A lysine on one of the target's loops sits at the center of this site, surrounded by residues from both chains of an antibody Fv. The target is a P-II family nitrogen regulator from Eubacteriales.

Target sequence: MKFLTLIAGRKHKDVLLNALFKAGGRLINIVYGRGSVKSSYIKDVLGLVPEENKVVITCLLPGEKSDAVLNMLVSKFNFNKPNTGIAFIIPVEKLSF

Starting Fv: VH: EVQLVESGGGLVQPGGSLRLSCAASGFTFSIHDMHWVRQAPGKGLEWVGLIDPRDGFTIYDPKFQDRATISADNSKNTAYLQMNSLRAEDTAVYYCARSKWGIMDYWGQGTLVTVSS VL: DIQMTQSPSSLSASVGDRVTITCRASRDAGIGLNWYQQKPGKAPKVLIYYADELEEGVPSRFSGSGSGTDYTLTISSLQPEDFATYYCLQYDDDSDTFGQGTKVEIK

Predicted complex (target, then binder):
């Protein structure tokens, strides 16, 4: 299992949820927040637009699907371009269930 | 069955206001973004904005941002569009639409607003 | 603001013709776009979403393609019920933008 986290503009929430669901995402969680305009470092590194409404979506993915999901986020959601979004995946060492 | 019914259209004087309702049934209203789209007679579609009824989050096309307000009442399964400072170019059929997975998959039949002296 | 250029603005075609409609966005918004069909006096109906995904119940003669800034709706063999106006919708972070529409008429 892999743990995916993405950060994107809030308007994209439902489209991203659909894409993650179709890719086999489980235990999907959503957090809403706002970005800061005070740090160009955060904007440059994370691709966030400052002082805009953001969504953070987390989910568990089958390990074999993780590369395909990242590729889809890059190709369909421009996660490889500045000010669009960012995603990262980490391996899950242990689960409580 | 999913149904959306717009109401509140009619004749309005220039400089006046409109307040439209979109009554929803057949789905869980509070978890779907609701859109407003308009179409002037003989013209194309124009997106006005959306609301997430969960917390009232709204986005507007910049063209309407200073005079439009979209709201929702979850206890009545109803979305609203308020527009002020109306002009003749605001004459249009106004549609509401439900969003599912980022897609406007169900639309109402629209309500006509006519702005004339 | 994304600007959408949809072409042609109208076309005449016969039943059985292959019809191609294009939309070009002023910048790459990344998500792809949706295609809607509207018949006179009716609300629009979604045909294609995310550039190339066919909505349930839509005939397979409709297809979508494209990426970046250039997108195409194709009707492989036009049927009498396909005479309508077609709109693209570009999905973007801060707005949705419709193309101007393409009216498809019987020749």
């Amino acid at each position: 299992m892999k743990f995916l986290t993405l950060i994107a503009g809030r308007k994209h929430k439902d489209v991203l949820l659909n894409a993650l669901f179709k890719a086999g995402g489980r235990l999907i969680n959503i957090v809403y927040g706002r970005g800061s305009v005070k740090s160009s470092y955060i904007k440059d590194v994370l691709g966030l637009v400052p002082e805009e409404n953001k969504v953070v979506i987390t989910c568990l993915l089958p390990g074999e699907k993780s590369d395909a999901v990242l590729n889809m986020l890059v190709s369909k959601f421009n996660f490889n371009k500045p000010n669009t979004g960012i995603a990262f995946i980490i391996p899950v060492e242990k689960l409580s269930f | 069955e999913v149904q959306l019914v717009e109401s509140g259209g009619g004749l309005v004087q220039p400089g006046g206001s409109l307040r439209l309702s979109c009554a929803a049934s057949g789905f869980t209203f509070s978890i779907h973004d609701m859109h407003w789209v308009r179409q002037a007679p003989g013209k194309g579609l124009e997106w006005v904005g959306l609301i997430d009824p969960r917390d009232g989050f709204t986005i507007y096309d910049p063209k309407f941002q200073d005079r439009a307000t979209i709201s929702a009442d979850n206890s009545k399964n109803t979305a609203y569009l308020q527009m002020n400072s109306l002009r003749a170019e605001d004459t249009a059929v106004y549609y509401c639409a439900r969003s599912k997975w980022g897609i406007m998959d169900y639309w109402g039949q629209g309500t006509l607003v006519t702005v004339s002296s | 603001d994304i600007q959408m250029t949809q072409s042609p603005s109208s076309l005449s075609a016969s039943v059985g013709d292959r019809v191609t409609i294009t939309c070009r966005a002023s910048r790459d918004a990344g998500i792809g776009l949706n295609w809607y069909q509207q018949k006179p006096g009716k609300a629009p109906k979604v045909l294609i979403y995310y550039a190339d995904e066919l909505e349930e119940g839509v005939p397979s003669r409709f297809s979508g393609s494209g990426s970046g800034t250039d997108y195409t709706l194709t009707i492989s063999s036009l049927q009498p019920e396909d005479f309508a106006t077609y709109y693209c919708l570009q999905y973007d972070d801060d707005s949705d933008t419709f193309g101007q529409g393409t009216k498809v008429e019987i020749k």

All structures and binding effects here are computed, not measured. Numbering runs sequentially along each chain.

That lysine is Lys11. Broadly, the heavy chain faces target Arg10, Lys13 and Leu17, while the light chain covers His12, Val15 and the stretch from Lys76 to Lys81. Each round mutates the best design so far, called the parent.

## Round 1: heavy-chain 102, light-chain 32

Isoleucine goes in place of heavy-chain Gly102, which grazes target Asp14 and Val15, and glutamate in place of light-chain Gly32, which grazes target Lys76. The pair is predicted to weaken binding greatly.

No reliable pose emerges. Either larger side chain might crowd the interface, but there are no contacts to check.

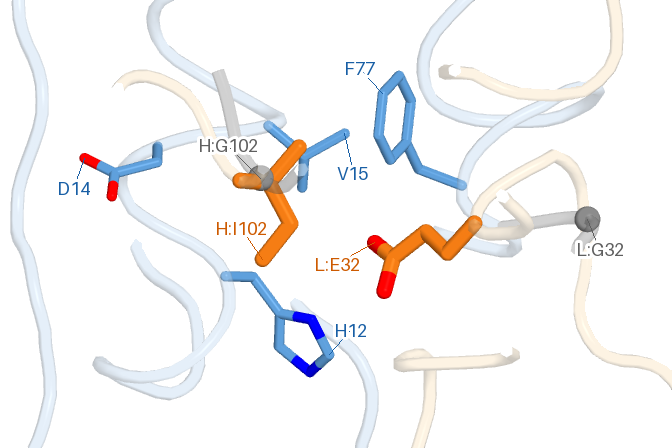
Glutamate in place of light-chain Gly32 and isoleucine in place of heavy-chain Gly102 (old gray, new orange), with target His12, Asp14, Val15 and Phe77 (blue). In every panel, a dashed line is a polar contact in that particular model; a bond that most other predictions lack is treated as absent in the text.

## Round 2: heavy-chain 52 and 102

The heavy chain takes tyrosine in place of Asp52, which salt-bridges target Arg10 and Lys13, and phenylalanine in place of Gly102. By the model, binding is far less likely.

The antibody cannot be placed with confidence. Lost charge pairing and added bulk are both plausible causes.

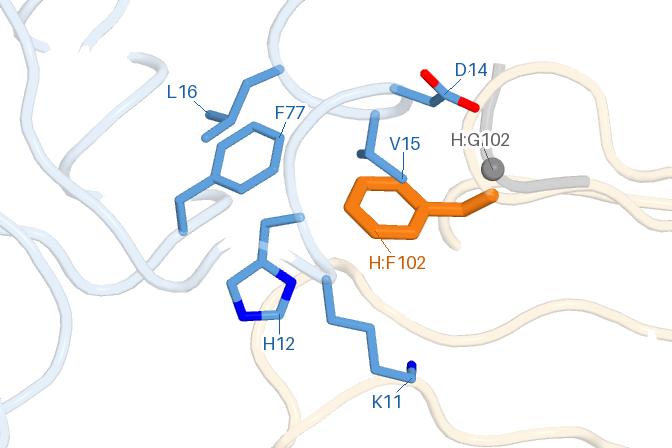
Phenylalanine in place of heavy-chain Gly102, laid onto the parent's pose, near target His12, Asp14 and Val15.

## Round 3: heavy-chain 57, light-chain 49

Arginine goes in place of both heavy-chain Phe57, which rests against target Arg10 and Asn53, and light-chain Tyr49, which just reaches target Lys22. Predicted binding is much weaker.

The pose is again uncertain. Both mutations put positive charge near basic target residues, so repulsion is a reasonable guess.

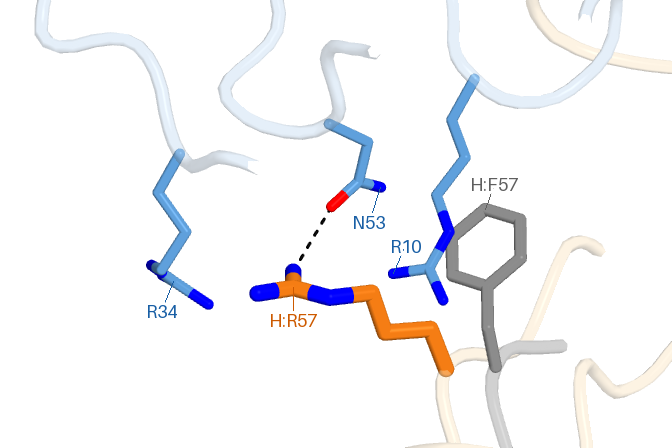
Arginine in place of heavy-chain Phe57, with target Arg10, Arg34 and Asn53.

## Round 4: light-chain 32 and 93

The light chain gets tyrosine in place of Gly32, near target Lys76, and glutamate in place of Asp93, which touches target His12 and lies near the like-charged Glu52. This is predicted to strengthen binding greatly, and both mutations enter the parent.

Tyr32 hydrogen-bonds to target His12 and packs against His12, Val15 and Phe77. Glu93 makes a backbone hydrogen bond to target Lys11, and neighboring hydrogen bonds rearrange. The ring probably fills space that glycine leaves empty, though the two contributions cannot be separated.

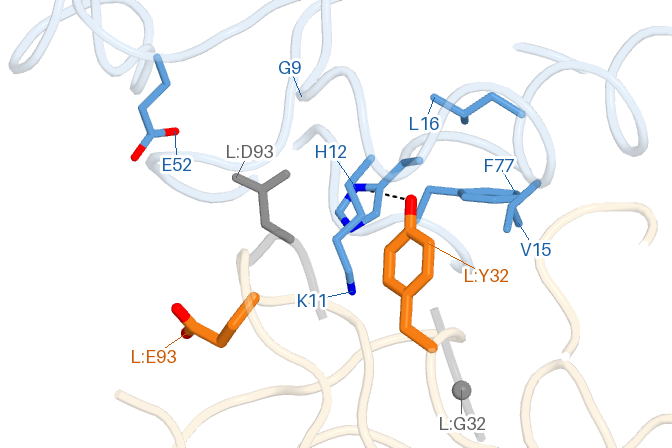
Tyrosine in place of light-chain Gly32 and glutamate in place of Asp93, with target Lys11, His12, Val15 and Phe77.

## Round 5: light-chain 28 and 29

Light-chain Asp28 hydrogen-bonds to target Asn78 and salt-bridges Lys81, while its neighbor Ala29 only brushes Asn78. With tyrosine in place of Asp28 and glycine in place of Ala29, the model finds binding far less likely.

Tyr28 lies against both target residues but makes neither polar interaction, and light-chain Tyr32 loses its hydrogen bond to target His12. Packing seems a poor substitute for the charge pair, and glycine may also loosen the loop.

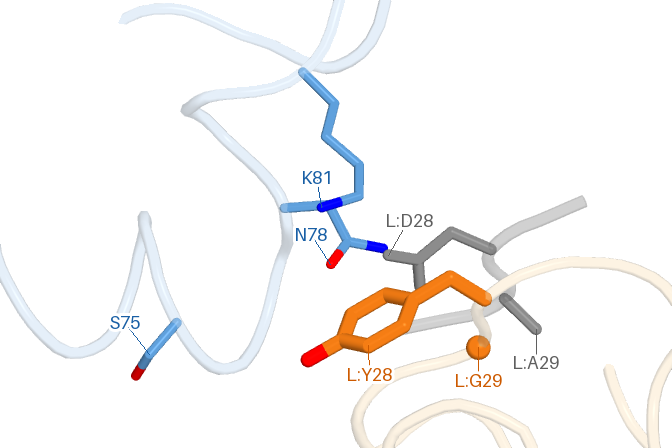
Tyrosine in place of light-chain Asp28 and glycine in place of Ala29, with target Ser75, Asn78 and Lys81.

## Round 6: heavy-chain 55, light-chain 49

This round puts asparagine in place of heavy-chain Asp55, a salt-bridge partner of target Arg10, and serine in place of light-chain Tyr49, beside target Lys22. Binding is predicted to weaken sharply.

Neither new residue keeps a consistent contact. Salt bridges appear elsewhere, including one from heavy-chain Asp33 to Arg10, without compensating. The missing Asp55 charge is a likely cause, though losing Tyr49 could matter too.

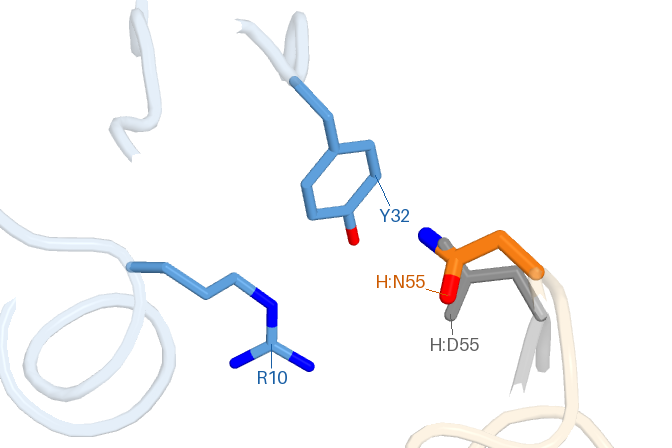
Asparagine in place of heavy-chain Asp55, with the target's Arg10 and Tyr32.

## Round 7: heavy-chain 101, light-chain 50

Lysine goes in place of heavy-chain Trp101, which covers target Leu17 and Asn18, and leucine in place of light-chain Tyr50, which touches target Val15 and hydrogen-bonds to Asn18. The variant is less likely to bind, by the model.

Lys101 keeps only Asn18, while Leu50 contacts target Val15 and Phe77 without the hydrogen bond. This helix may be better served by broad aromatic side chains.

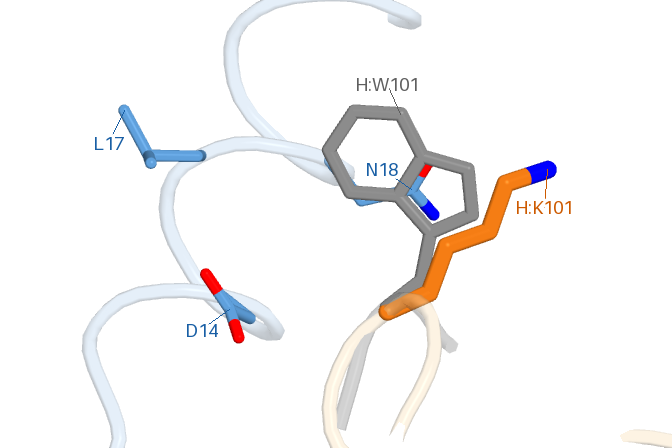
Lysine in place of heavy-chain Trp101, with target Asp14, Leu17 and Asn18.

## Round 8: heavy-chain 59, light-chain 32

The mutations are tyrosine in place of heavy-chain Ile59, which flanks target Lys11, and tryptophan in place of light-chain Tyr32, on target His12, Val15 and Phe77. Together they are predicted to weaken binding.

The pose shifts. Trp32 keeps the packing but not the His12 hydrogen bond, and both Tyr59 and heavy-chain Leu50 come away from Lys11. The larger side chains probably fit less well.

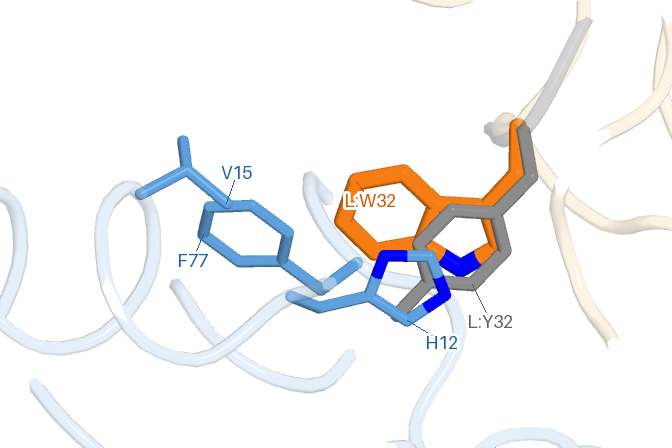
Tryptophan in place of light-chain Tyr32, with the parent laid onto the new pose, beside target His12, Val15 and Phe77.

## Round 9: heavy-chain 33 and 102

Glutamate goes in place of both heavy-chain Asp33 and Gly102, each close to target Asp14. Modelled binding falls steeply.

Glu102 does salt-bridge target Lys11 and hydrogen-bond to His12, but light-chain Tyr32 loses its own bond to His12, and heavy-chain Trp101 leaves target Leu17. Glu33 still faces a like charge. The new contacts seem to come at the expense of existing ones.

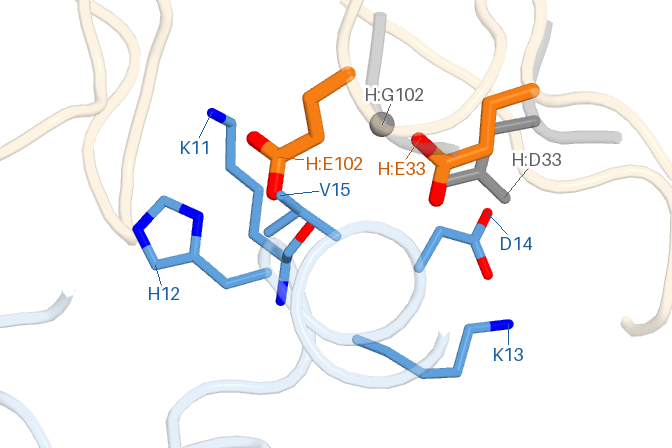
Glutamate in place of heavy-chain Asp33 and Gly102, with target Lys11 through Val15.

## Round 10: heavy-chain 103, light-chain 91

Valine goes in place of heavy-chain Ile103, which has no lasting target contact, and aspartate in place of light-chain Tyr91, which makes backbone hydrogen bonds to target Lys11 and His12. The pair is predicted to strengthen binding, and this becomes the parent.

Asp91 salt-bridges Lys11 and hydrogen-bonds to His12, while light-chain Glu93 gains a salt bridge to target Lys54. Val103 stays off the target, so the added acid is the likelier explanation, although it is not tested alone.

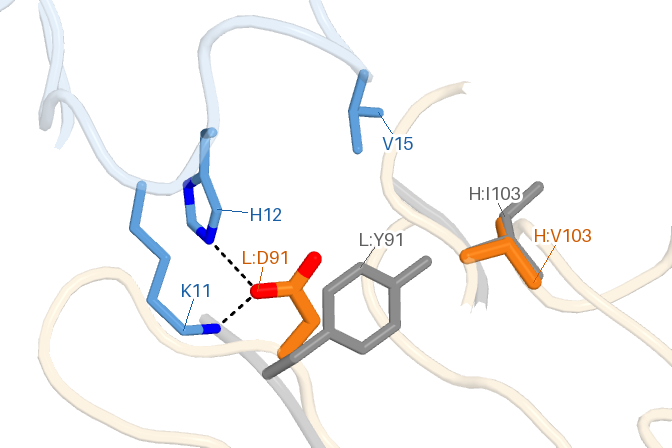
Aspartate in place of light-chain Tyr91 and valine in place of heavy-chain Ile103, with target Lys11, His12 and Val15.

## Round 11: heavy-chain 102, light-chain 94

Here we have tryptophan in place of heavy-chain Gly102, beside target Asp14 and Val15, and serine in place of light-chain Asp94, which skims target Lys11. The model rates binding far less likely.

It offers no dependable pose. Lack of room at 102 would fit the earlier rounds, but the serine may contribute.

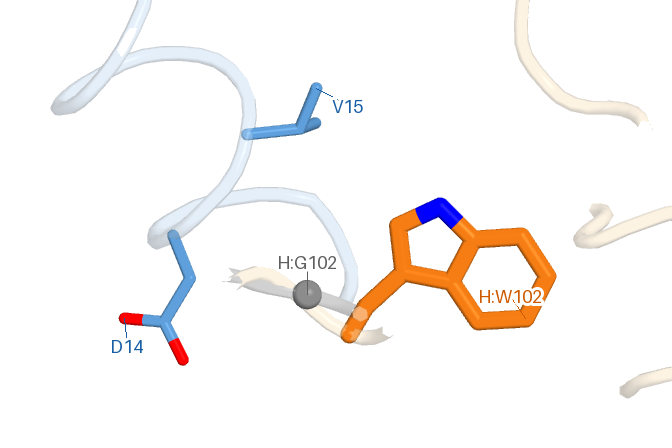
Tryptophan in place of heavy-chain Gly102, with target Asp14 and Val15.

## Round 12: heavy-chain 57 and 102

The heavy chain receives arginine in place of Phe57, on target Arg10 and Asn53, and alanine in place of Gly102. Much weaker binding is predicted.

With no trustworthy pose, the cause stays open. The same arginine features in round 3, so this does not show that alanine alone is too large.

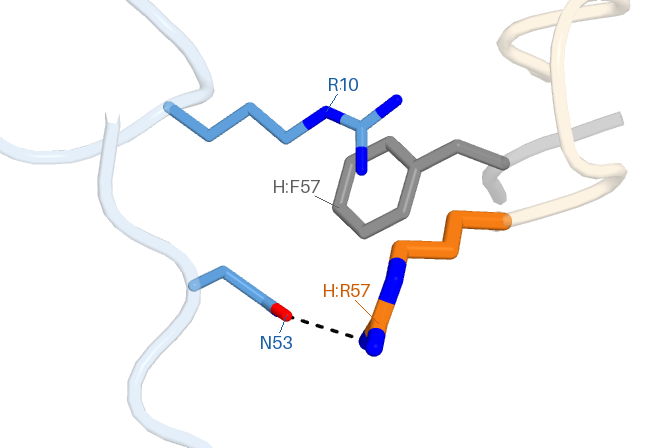
Arginine in place of heavy-chain Phe57, with target Arg10 and Asn53.

## Round 13: heavy-chain 33 and 59

Tyrosine goes in place of heavy-chain Asp33, which now salt-bridges target Lys13 near Asp14, and valine in place of heavy-chain Ile59, against target Lys11. Predicted binding is about unchanged, and the parent stays.

Tyr33 hydrogen-bonds to the backbone of target Arg10 and lies against Lys11 and Lys13, while Val59 still reaches Lys11. Lys13 loses its salt bridges to heavy-chain positions 33 and 52, so gains and losses plausibly cancel.

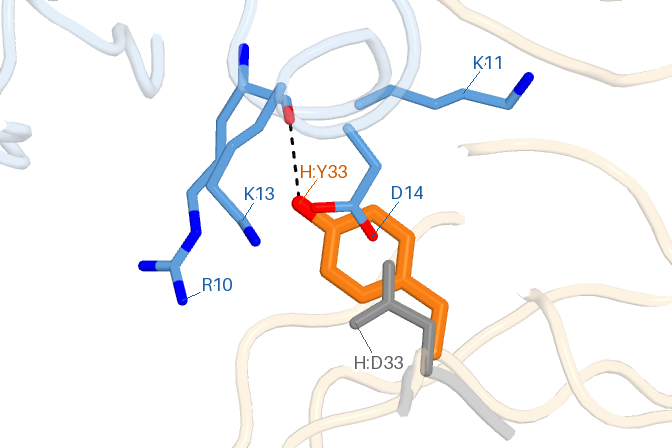
Tyrosine in place of heavy-chain Asp33, with target Arg10, Lys11, Lys13 and Asp14.

## Round 14: heavy-chain 52, light-chain 32

This variant has asparagine in place of heavy-chain Asp52, which pairs with target Arg10 and Lys13, and histidine in place of light-chain Tyr32, on target His12, Val15 and Phe77. It is far less likely to bind, by the model.

The pose moves: Asn52 hydrogen-bonds to target Asp14, His32 meets target Asn83 and Thr84, and target Lys11 loses some heavy-chain packing. Changing two anchors at once probably lets the antibody slide.

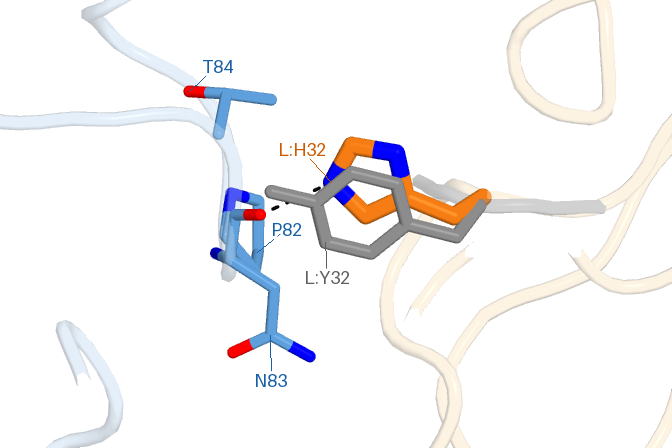
Histidine in place of light-chain Tyr32, with the parent laid onto the new pose, near target Pro82, Asn83 and Thr84.

## Round 15: heavy-chain 54, light-chain 31

Lysine goes in place of heavy-chain Arg54, near the like-charged target Lys13, and valine in place of light-chain Ile31, which contacts target Lys76 and Phe77. The model sees essentially no change in binding, so neither is kept.

The new lysine makes no stable contact, and Val31 preserves both the packing and a backbone hydrogen bond to Lys76. These conservative swaps appear to disturb little.

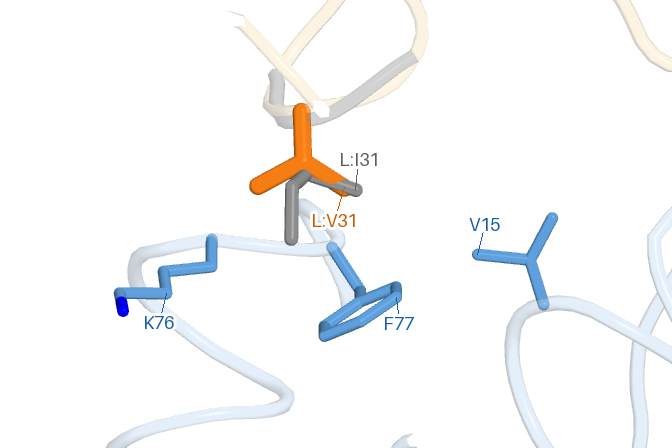
Valine in place of light-chain Ile31, with target Val15, Lys76 and Phe77.

## What this target wants

The best design comes from round 10 and carries light-chain Tyr32, Asp91 and Glu93 with heavy-chain Val103. It is predicted to bind far better than the starting Fv, with moderate confidence in the modelled interface.

Its sequence: VH: EVQLVESGGGLVQPGGSLRLSCAASGFTFSIHDMHWVRQAPGKGLEWVGLIDPRDGFTIYDPKFQDRATISADNSKNTAYLQMNSLRAEDTAVYYCARSKWGVMDYWGQGTLVTVSS VL: DIQMTQSPSSLSASVGDRVTITCRASRDAGIYLNWYQQKPGKAPKVLIYYADELEEGVPSRFSGSGSGTDYTLTISSLQPEDFATYYCLQDDEDSDTFGQGTKVEIK

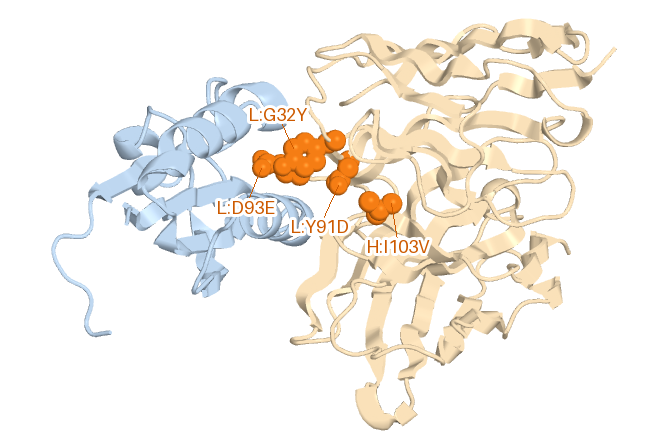
The final complex, with the target pale blue, the binder pale orange and side chains that differ from the start as orange spheres.

The predictions favor acids facing the target's basic residues: light-chain Asp91 and Asp96 for Lys11, heavy-chain Asp52 for Arg10 and Lys13, and heavy-chain Asp55 for Arg10. Light-chain Asp28 and Glu93 pair with target Lys81 and Lys54, respectively.

They also favor packing around those charges. Heavy-chain Trp47, Leu50 and an aliphatic residue at 59 flank target Lys11, and heavy-chain Phe57 lies against target Arg10. Light-chain Tyr32 offers both a ring and a hydrogen bond to the target's His12, Val15 and Phe77 patch, while heavy-chain Trp101 and light-chain Tyr50 cover the helix around target Asn18. Heavy-chain 33, 54 and 59 and light-chain 31 show some latitude.

The predictions argue against replacing heavy-chain Gly102, putting arginine at heavy-chain 57, or removing the acids at heavy-chain 52 and 55 or light-chain 28. Because every mutation is tested with a partner, these single-position preferences remain inferences.